# Editing a minibinder against a MobA-like NTP transferase domain

The target is an archaeal MobA-like NTP transferase domain-containing protein.

Target sequence: MECVILAAGSSSRLGMDKALVDVGSQTLISWISRRLSSRVANITIVANESNFAEISKIVSDVNVILNRNPHEGRTGSLKVGIDSIDSSRVKDYRLLVVPVDRPGFSDSTLDHLICSEETCCPMKEGRGGHPLVLTFEDVDKVRRSSANSPLREVIEASRFEVLDRFLELNIDTPEDIINLQEKLQLVNE

Starting binder: QDDFYALLAAIDDVDEKEELVYAMLQIVQREKRKLRRAERRIRRHHHHSRHARRELRRIARQMEALSEFQEALIEMIEELLQEEQ

In silico complex, binder last:
């Protein structure tokens, strides 16, 4: 299974780059990457021009690539990641999609996604959508789509209910990083 | 590597330099992935032969050289992105 971490998004309301937020002695991008490294074959991180160099220094053992057009949205960033994976001659693959600002999923949820044979994402109390796993066929739909198309218009994901304590965690404003390390230590509870 | 630095020095345009450095960084990342796959393949067999140990040492030296080059490329990219401003 291939994995893309989406780290090219805007951080304007936070006042600092979301991927570079501290989680104890490491950054958020390092925390997510370490957590995923034992569960997926390869990790590709899609960065923007402002965070590419620092992310590359922090996670030097993964595929870090640059999206020069992050304004095209999440589908555009995902297509940049898919293009990079395709260029390494990996053919038929399932894809795990992890936005850097949605780190609150449990290991149980992650394991369910990795074992799924269908495109799916977790849901808790009517909210969810990430992480997302794509079948080979749905990766191809994204590959053929316009970068401007919202992802929900390109693929349809089945949803499974989870009890993950912090599934809805979304890092967007300074308030969202209060007690972040403590919350992330409890994601499996 | 000497050929790469000579090519880079011949380019005046900052955007062209950046694209060249980025392209080389992608090549280095790809080569490191190939070496990691080769290493995992050897370790999966749990061979303790002299041949397997020699091959793992060769891979380790190649990985170290690529990592040093990668660090240099990352520093160049960072500087070039600042010059665009």
């Amino acid at each position: 299974m291939e994995c893309v971490i989406l780290a090219a998004g805007s951080s304007s309301r936070l006042g600092m780059d979301k991927a570079l937020v501290d989680v104890g002695s490491q950054t958020l991008i390092s925390w997510i990457s370490r957590r995923l490294s034992s569960r997926v074959a390869n990790i590709t991180i899609v960065a923007n021009e402002s965070n590419f160099a620092e992310i590359s220094k922090i996670v030097s053992d993964v595929n870090v690539i640059l999206n020069r057009n992050p304004h095209e949205g999440r589908t555009g960033s995902l297509k940049v990641g898919i293009d990079s994976i395709d260029s390494s001659r990996v053919k038929d693959y399932r894809l795990l999609v992890v936005p850097v600002d949605r780190p609150g999923f449990s290991d149980s949820t992650l394991d369910h996604l990795i074992c799924s044979e269908e495109t799916c994402c977790p849901m808790k109390e009517g909210r969810g959508g990430h992480p997302l796993v794509l079948t080979f066929e749905d990766v191809d739909k994204v590959r053929r789509s316009s970068a401007n198309s919202p992802l929900r218009e390109v693929i349809e994901a089945s949803r499974f209910e989870v009890l993950d304590r912090f599934l809805e965690l979304n890092i967007d404003t300074p308030e969202d990083i209060i007690n972040l390390q403590e919350k992330l230590q409890l994601v499996n509870e | 590597q000497d050929d790469f630095y000579a090519l880079l020095a011949a380019i005046d345009d900052v955007d062209e330099k950046e694209e060249l450095v980025y392209a080389m960084l992608q090549i280095v990342q790809r080569e490191k992935r190939k070496l990691r796959r080769a290493e995992r393949r050897i370790r999966r067999h749990h061979h303790h032969s002299r041949h397997a140990r020699r091959e793992l040492r060769r891979i380790a030296r190649q990985m170290e050289a690529l990592s040093e080059f990668q660090e240099a490329l990352i520093e160049m990219i960072e500087e070039l992105l600042q010059e665009e401003q």

All structures and outcomes here are computed predictions, and none has been checked at the bench.

1. With I74M, predicted engagement of the target wanes sharply. In the starting design, our baseline, I74 on helix 3 rests against the target's A53, S56 and K57. With methionine, the binder cannot be placed confidently. A long, flexible side chain may suit this spot less well than a compact, branched one. I74 stays.

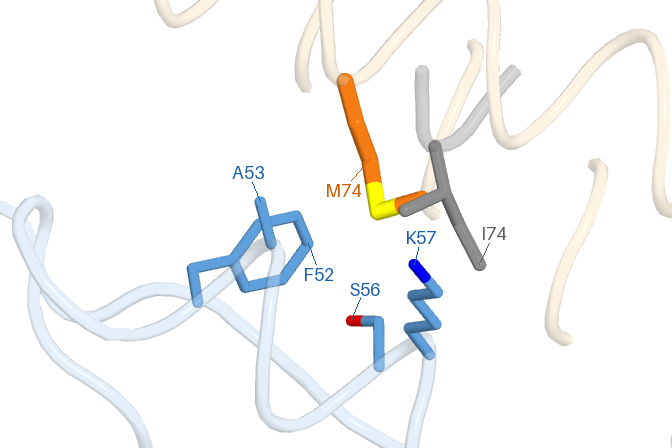
I74M, with the old side chain in gray, the new one in orange and target residues F52, A53, S56 and K57 in blue. In every panel, a dashed line is a polar contact in that particular model; the text follows the consensus of the predictions, so the two can differ.

2. With E19N/Y22F, affinity will probably decrease. On the binder's helix 2, E19 only grazes target R68, while Y22 lies against target F52 and L66 and hydrogen-bonds to the L66 backbone. The variant has no reliable pose. Losing the tyrosine hydroxyl is a plausible cause, though E19N could contribute, and both edits are dropped.

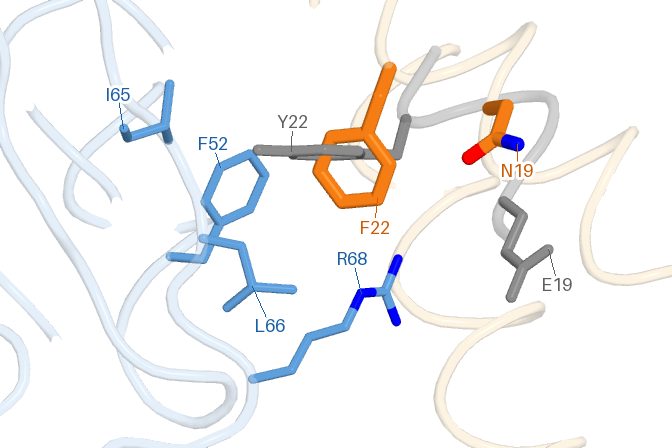
E19N/Y22F beside target F52, I65, L66 and R68.

3. Under R40M, modelled affinity hardly moves. The arginine on helix 2 just brushes target A41, and methionine makes no lasting contact, so there seems little to lose or gain. The baseline stands.

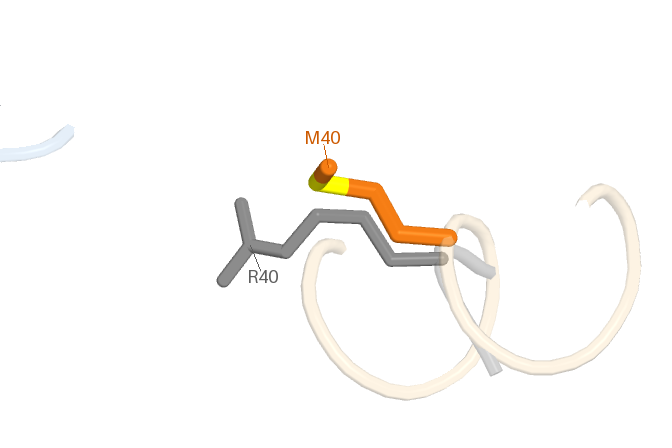
R40M, with the old binder overlaid on the new pose and no target residue near enough to draw.

4. If E18R/R36S is tested, it should come out behind the baseline. Both helix 2 residues form salt bridges, E18 with target R68 and R36 with target D61, whose backbone it also hydrogen-bonds. One edit puts a positive charge near another, and the second removes a long, charged side chain. Either could explain why the pose becomes uncertain, and neither is kept.

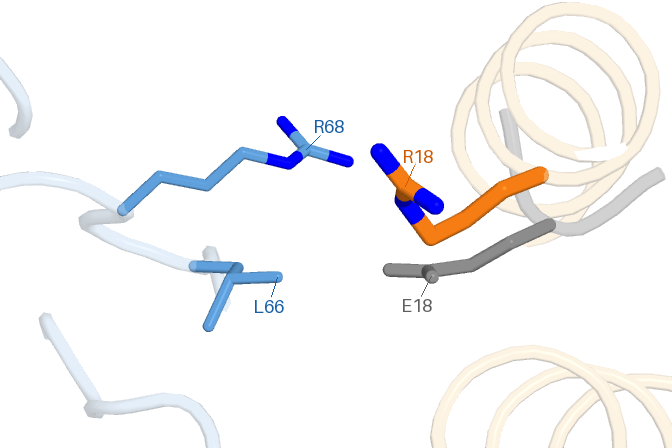
E18R beside target L66 and R68.

5. Predicted affinity after K32Q/R40M/E78I is greatly reduced. Binder K32 skims target S60 and D61, while E78 on helix 3 touches target A53 and pairs with target K57. No dependable pose remains. R40M alone makes little difference, which points to the other edits or to the combination. All three are discarded.

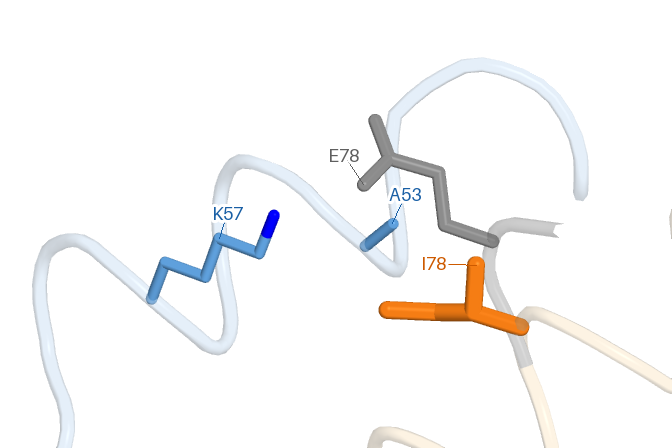
E78I beside target A53 and K57.

6. In this model, Y22V/R40Y appears to leave the binder much worse at binding, with no clear placement on the target. Valine has neither the ring that covers target F52 and L66 nor tyrosine's hydroxyl. Since binder R40 is peripheral, Y22V is the likelier cause, although this step doesn't isolate it. The baseline holds.

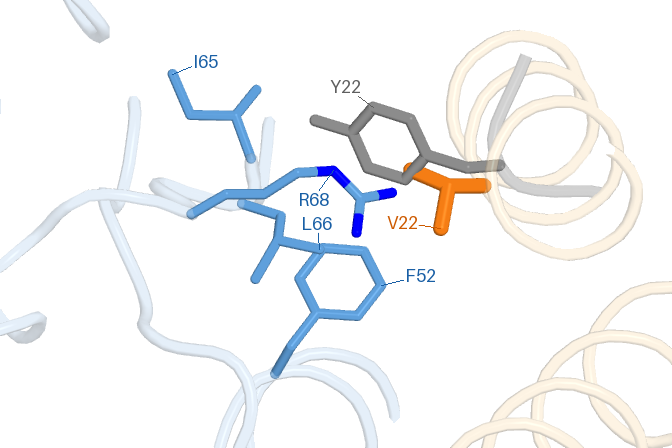
Y22V beside target F52, I65, L66 and R68.

7. Computed engagement by the Q29P/Q70L variant falls steeply. Binder Q29 hydrogen-bonds to the backbone of target V64, in a strand, and binder Q70 lightly touches target S60. Proline cannot make that bond and tends to kink helices, which may be why no convincing pose emerges. Leucine's share is unknown, and both edits go.

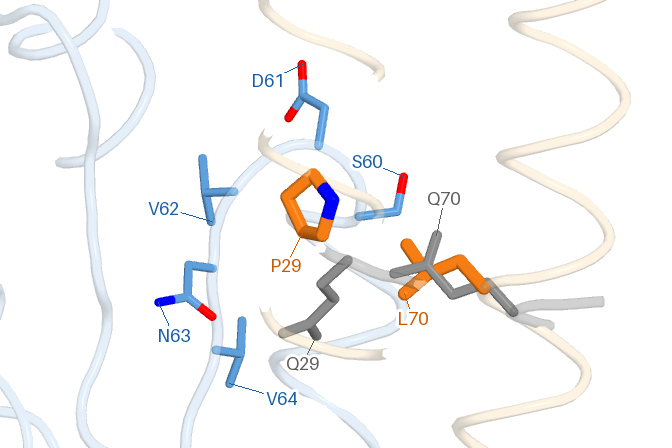
Q29P/Q70L beside the target stretch from S60 to V64.

8. With R33Y/Q70R/I74V, affinity is expected to increase greatly. Binder R33 leans on target N42, and tyrosine keeps that contact, adds target S88 and V90, and hydrogen-bonds to target E2. On helix 3, R70 turns a glancing touch on target S60 into packing and hydrogen-bonds to the backbone of target S56. The smaller V74 still meets target S56 and K57. Elsewhere, binder Q29 gains a hydrogen bond to target N63, and binder R40 gains one to the backbone of target A41. The added bonds plausibly help, but no single edit can claim the credit. This becomes the baseline.

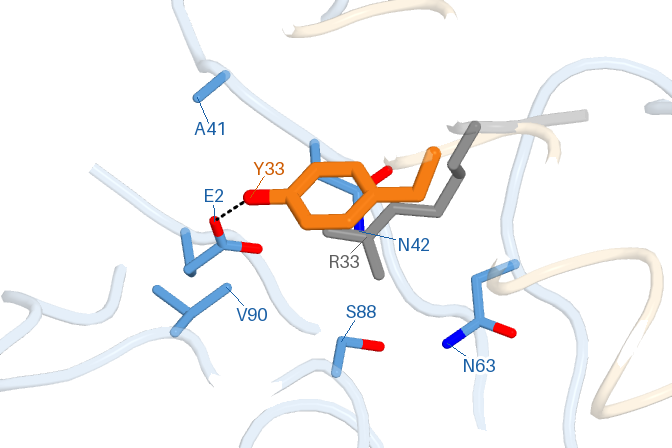
R33Y among target E2, A41, N42, N63, S88 and V90.

9. Under D15R, predicted affinity moves upward. The aspartate on helix 2 has no stable target contact, and the arginine sits near target R68, a like charge that would normally repel it. The contacts don't explain the gain. D15R joins the baseline.

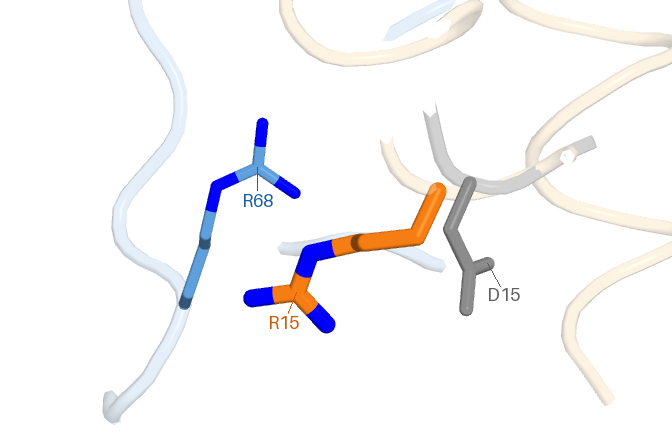
D15R beside target R68.

10. If tested, E18L/R30D/Y33I should trail the baseline. Leucine gives up the salt bridge to target R68, although binder E84 picks one up. Aspartate at 30 still touches target S88 but loses the hydrogen bond to target S87. Isoleucine scarcely reaches target N42, where the tyrosine rests. Any of these losses along helix 2 could matter, and the edits are dropped.

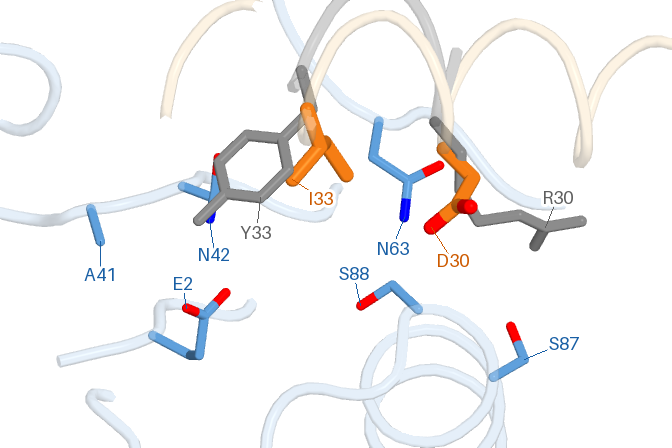
R30D/Y33I near target N42, N63, S87 and S88.

11. Computed affinity after E78Y is reduced. Tyrosine keeps the contact with target A53 but cannot form the salt bridge to target K57. Trading a complementary charge for a bulky ring seems a poor exchange, so E78 stays.

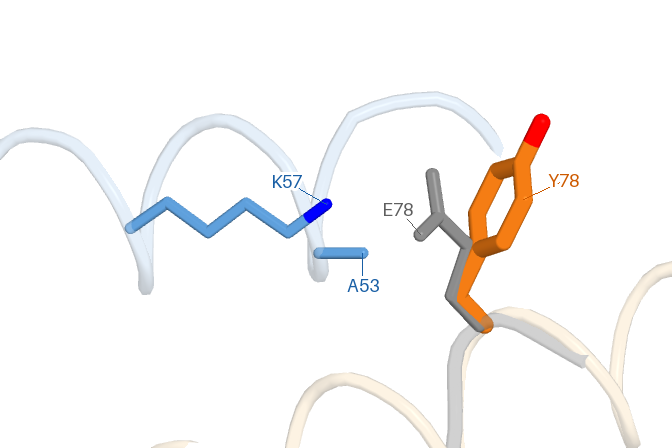
E78Y beside target A53 and K57.

12. In this model, E78M appears to weaken binding. Methionine lies against both target A53 and K57, and binder Y22 gains contact with target I65, but the salt bridge is gone again. A large nonpolar side chain apparently suits this site less well than glutamate. The baseline is unchanged.

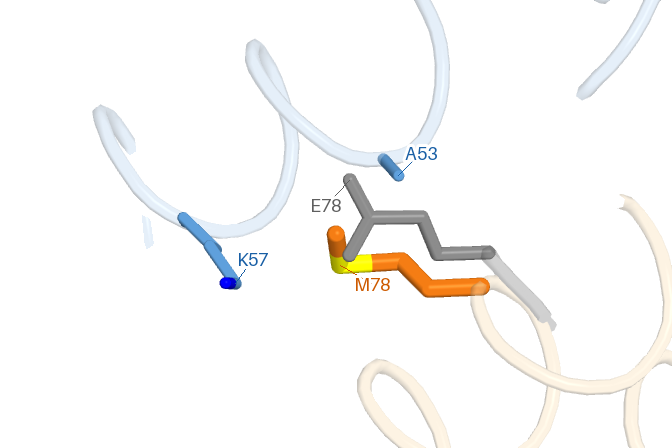
E78M beside target A53 and K57.

13. Predicted engagement by the Q26M/M63Y variant intensifies. Binder Q26 only skirts target N63, V64, I65 and S84, whereas methionine settles onto I65, a natural hydrophobic pairing. On helix 3, M63 has no consistent contact, but tyrosine reaches target D61, packing against it and forming a hydrogen bond. Either edit or both may be responsible, and both are carried forward.

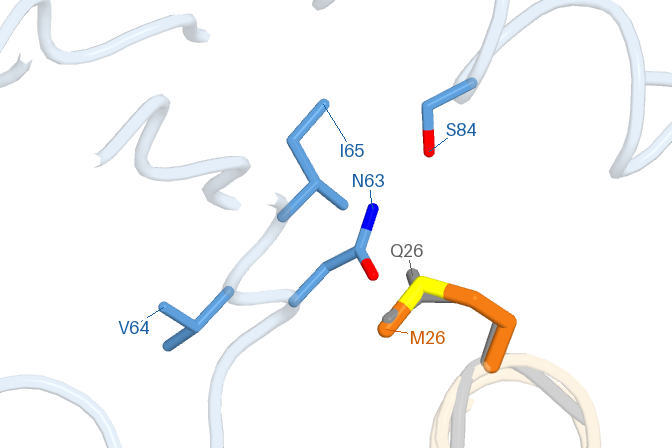
Q26M beside target N63, V64, I65 and S84.

14. With R30K/E71A/E78A, affinity is expected to stay roughly put. Binder position 30 shifts from target S88 to S87, hydrogen-bonding to its backbone, and position 71 has no steady contact either way. Alanine at 78 loses the salt bridge to target K57 and only brushes target A53. Perhaps that bridge is dispensable when the replacement is small, or perhaps the other edits compensate. The baseline remains.

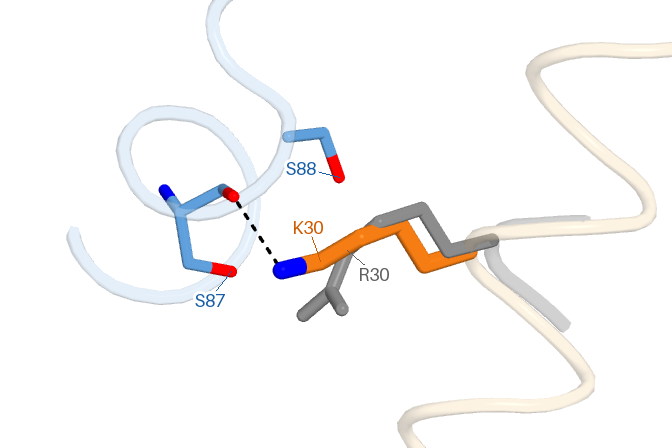
R30K beside target S87 and S88.

15. If L81F is tested, it should fall behind the baseline. The leucine on helix 3 has only a faint contact with target E49, while phenylalanine presses against target F52. That looks favorable, so the contacts leave the loss unexplained. L81 stays.

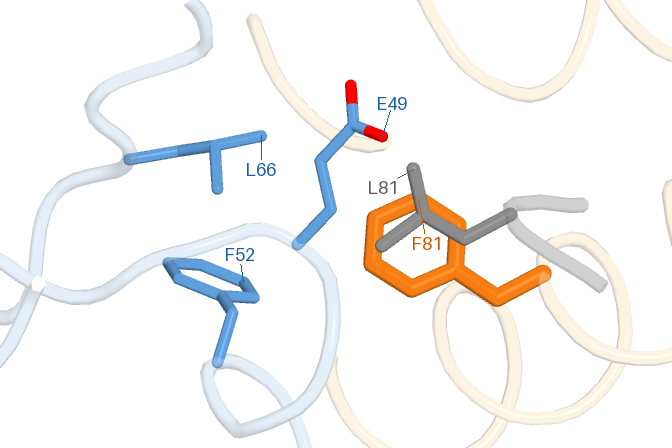
L81F beside target E49, F52 and L66.

The best design overall is the step 13 baseline, carrying D15R/Q26M/R33Y/M63Y/Q70R/I74V. It is predicted to bind far better than the start, with a confidently modelled interface.

Final binder: QDDFYALLAAIDDVREKEELVYAMLMIVQREKYKLRRAERRIRRHHHHSRHARRELRRIARQYEALSEFREALVEMIEELLQEEQ

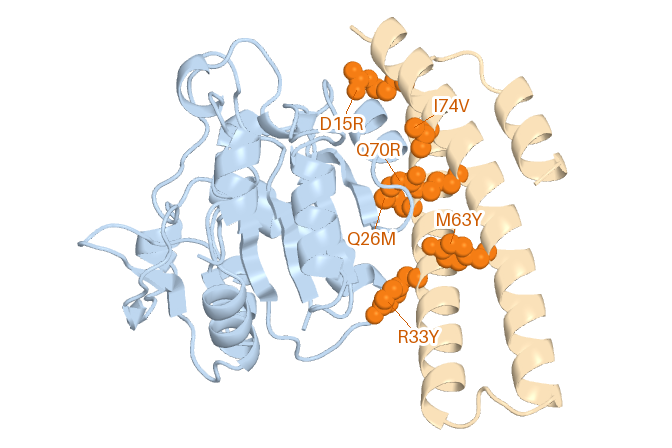
The final complex, with the target in pale blue, the binder in pale orange and side chains that differ from the start as orange spheres.

The predictions favor a binder that lays two helices across the target's F52–K57 helix and N63–L66 strand. At the hydrophobic center, binder Y22, L25 and I77 gather around target F52, with the tyrosine also bonding to the backbone of target L66. Methionine at binder position 26 covers target I65, and a compact, branched residue at 74 fits against target A53, S56 and K57.

Around that center, the favored side chains are hydrogen-bond partners, often for exposed backbone. Binder Q29 meets target N63 and V64, binder R70 meets target S56, and binder K32, R36 and Y63 converge on target D61. At the edges, binder Y33 rests on target N42, and glutamates at 18 and 78 pair with target R68 and K57. Arginine at 15 is favored too, for no evident reason.

The predictions argue against methionine at binder position 74, large uncharged residues at 78 and phenylalanine at 81. Replacing Y22, putting proline at 29 and removing the acid at 18 also look risky, though those edits appear only in combinations.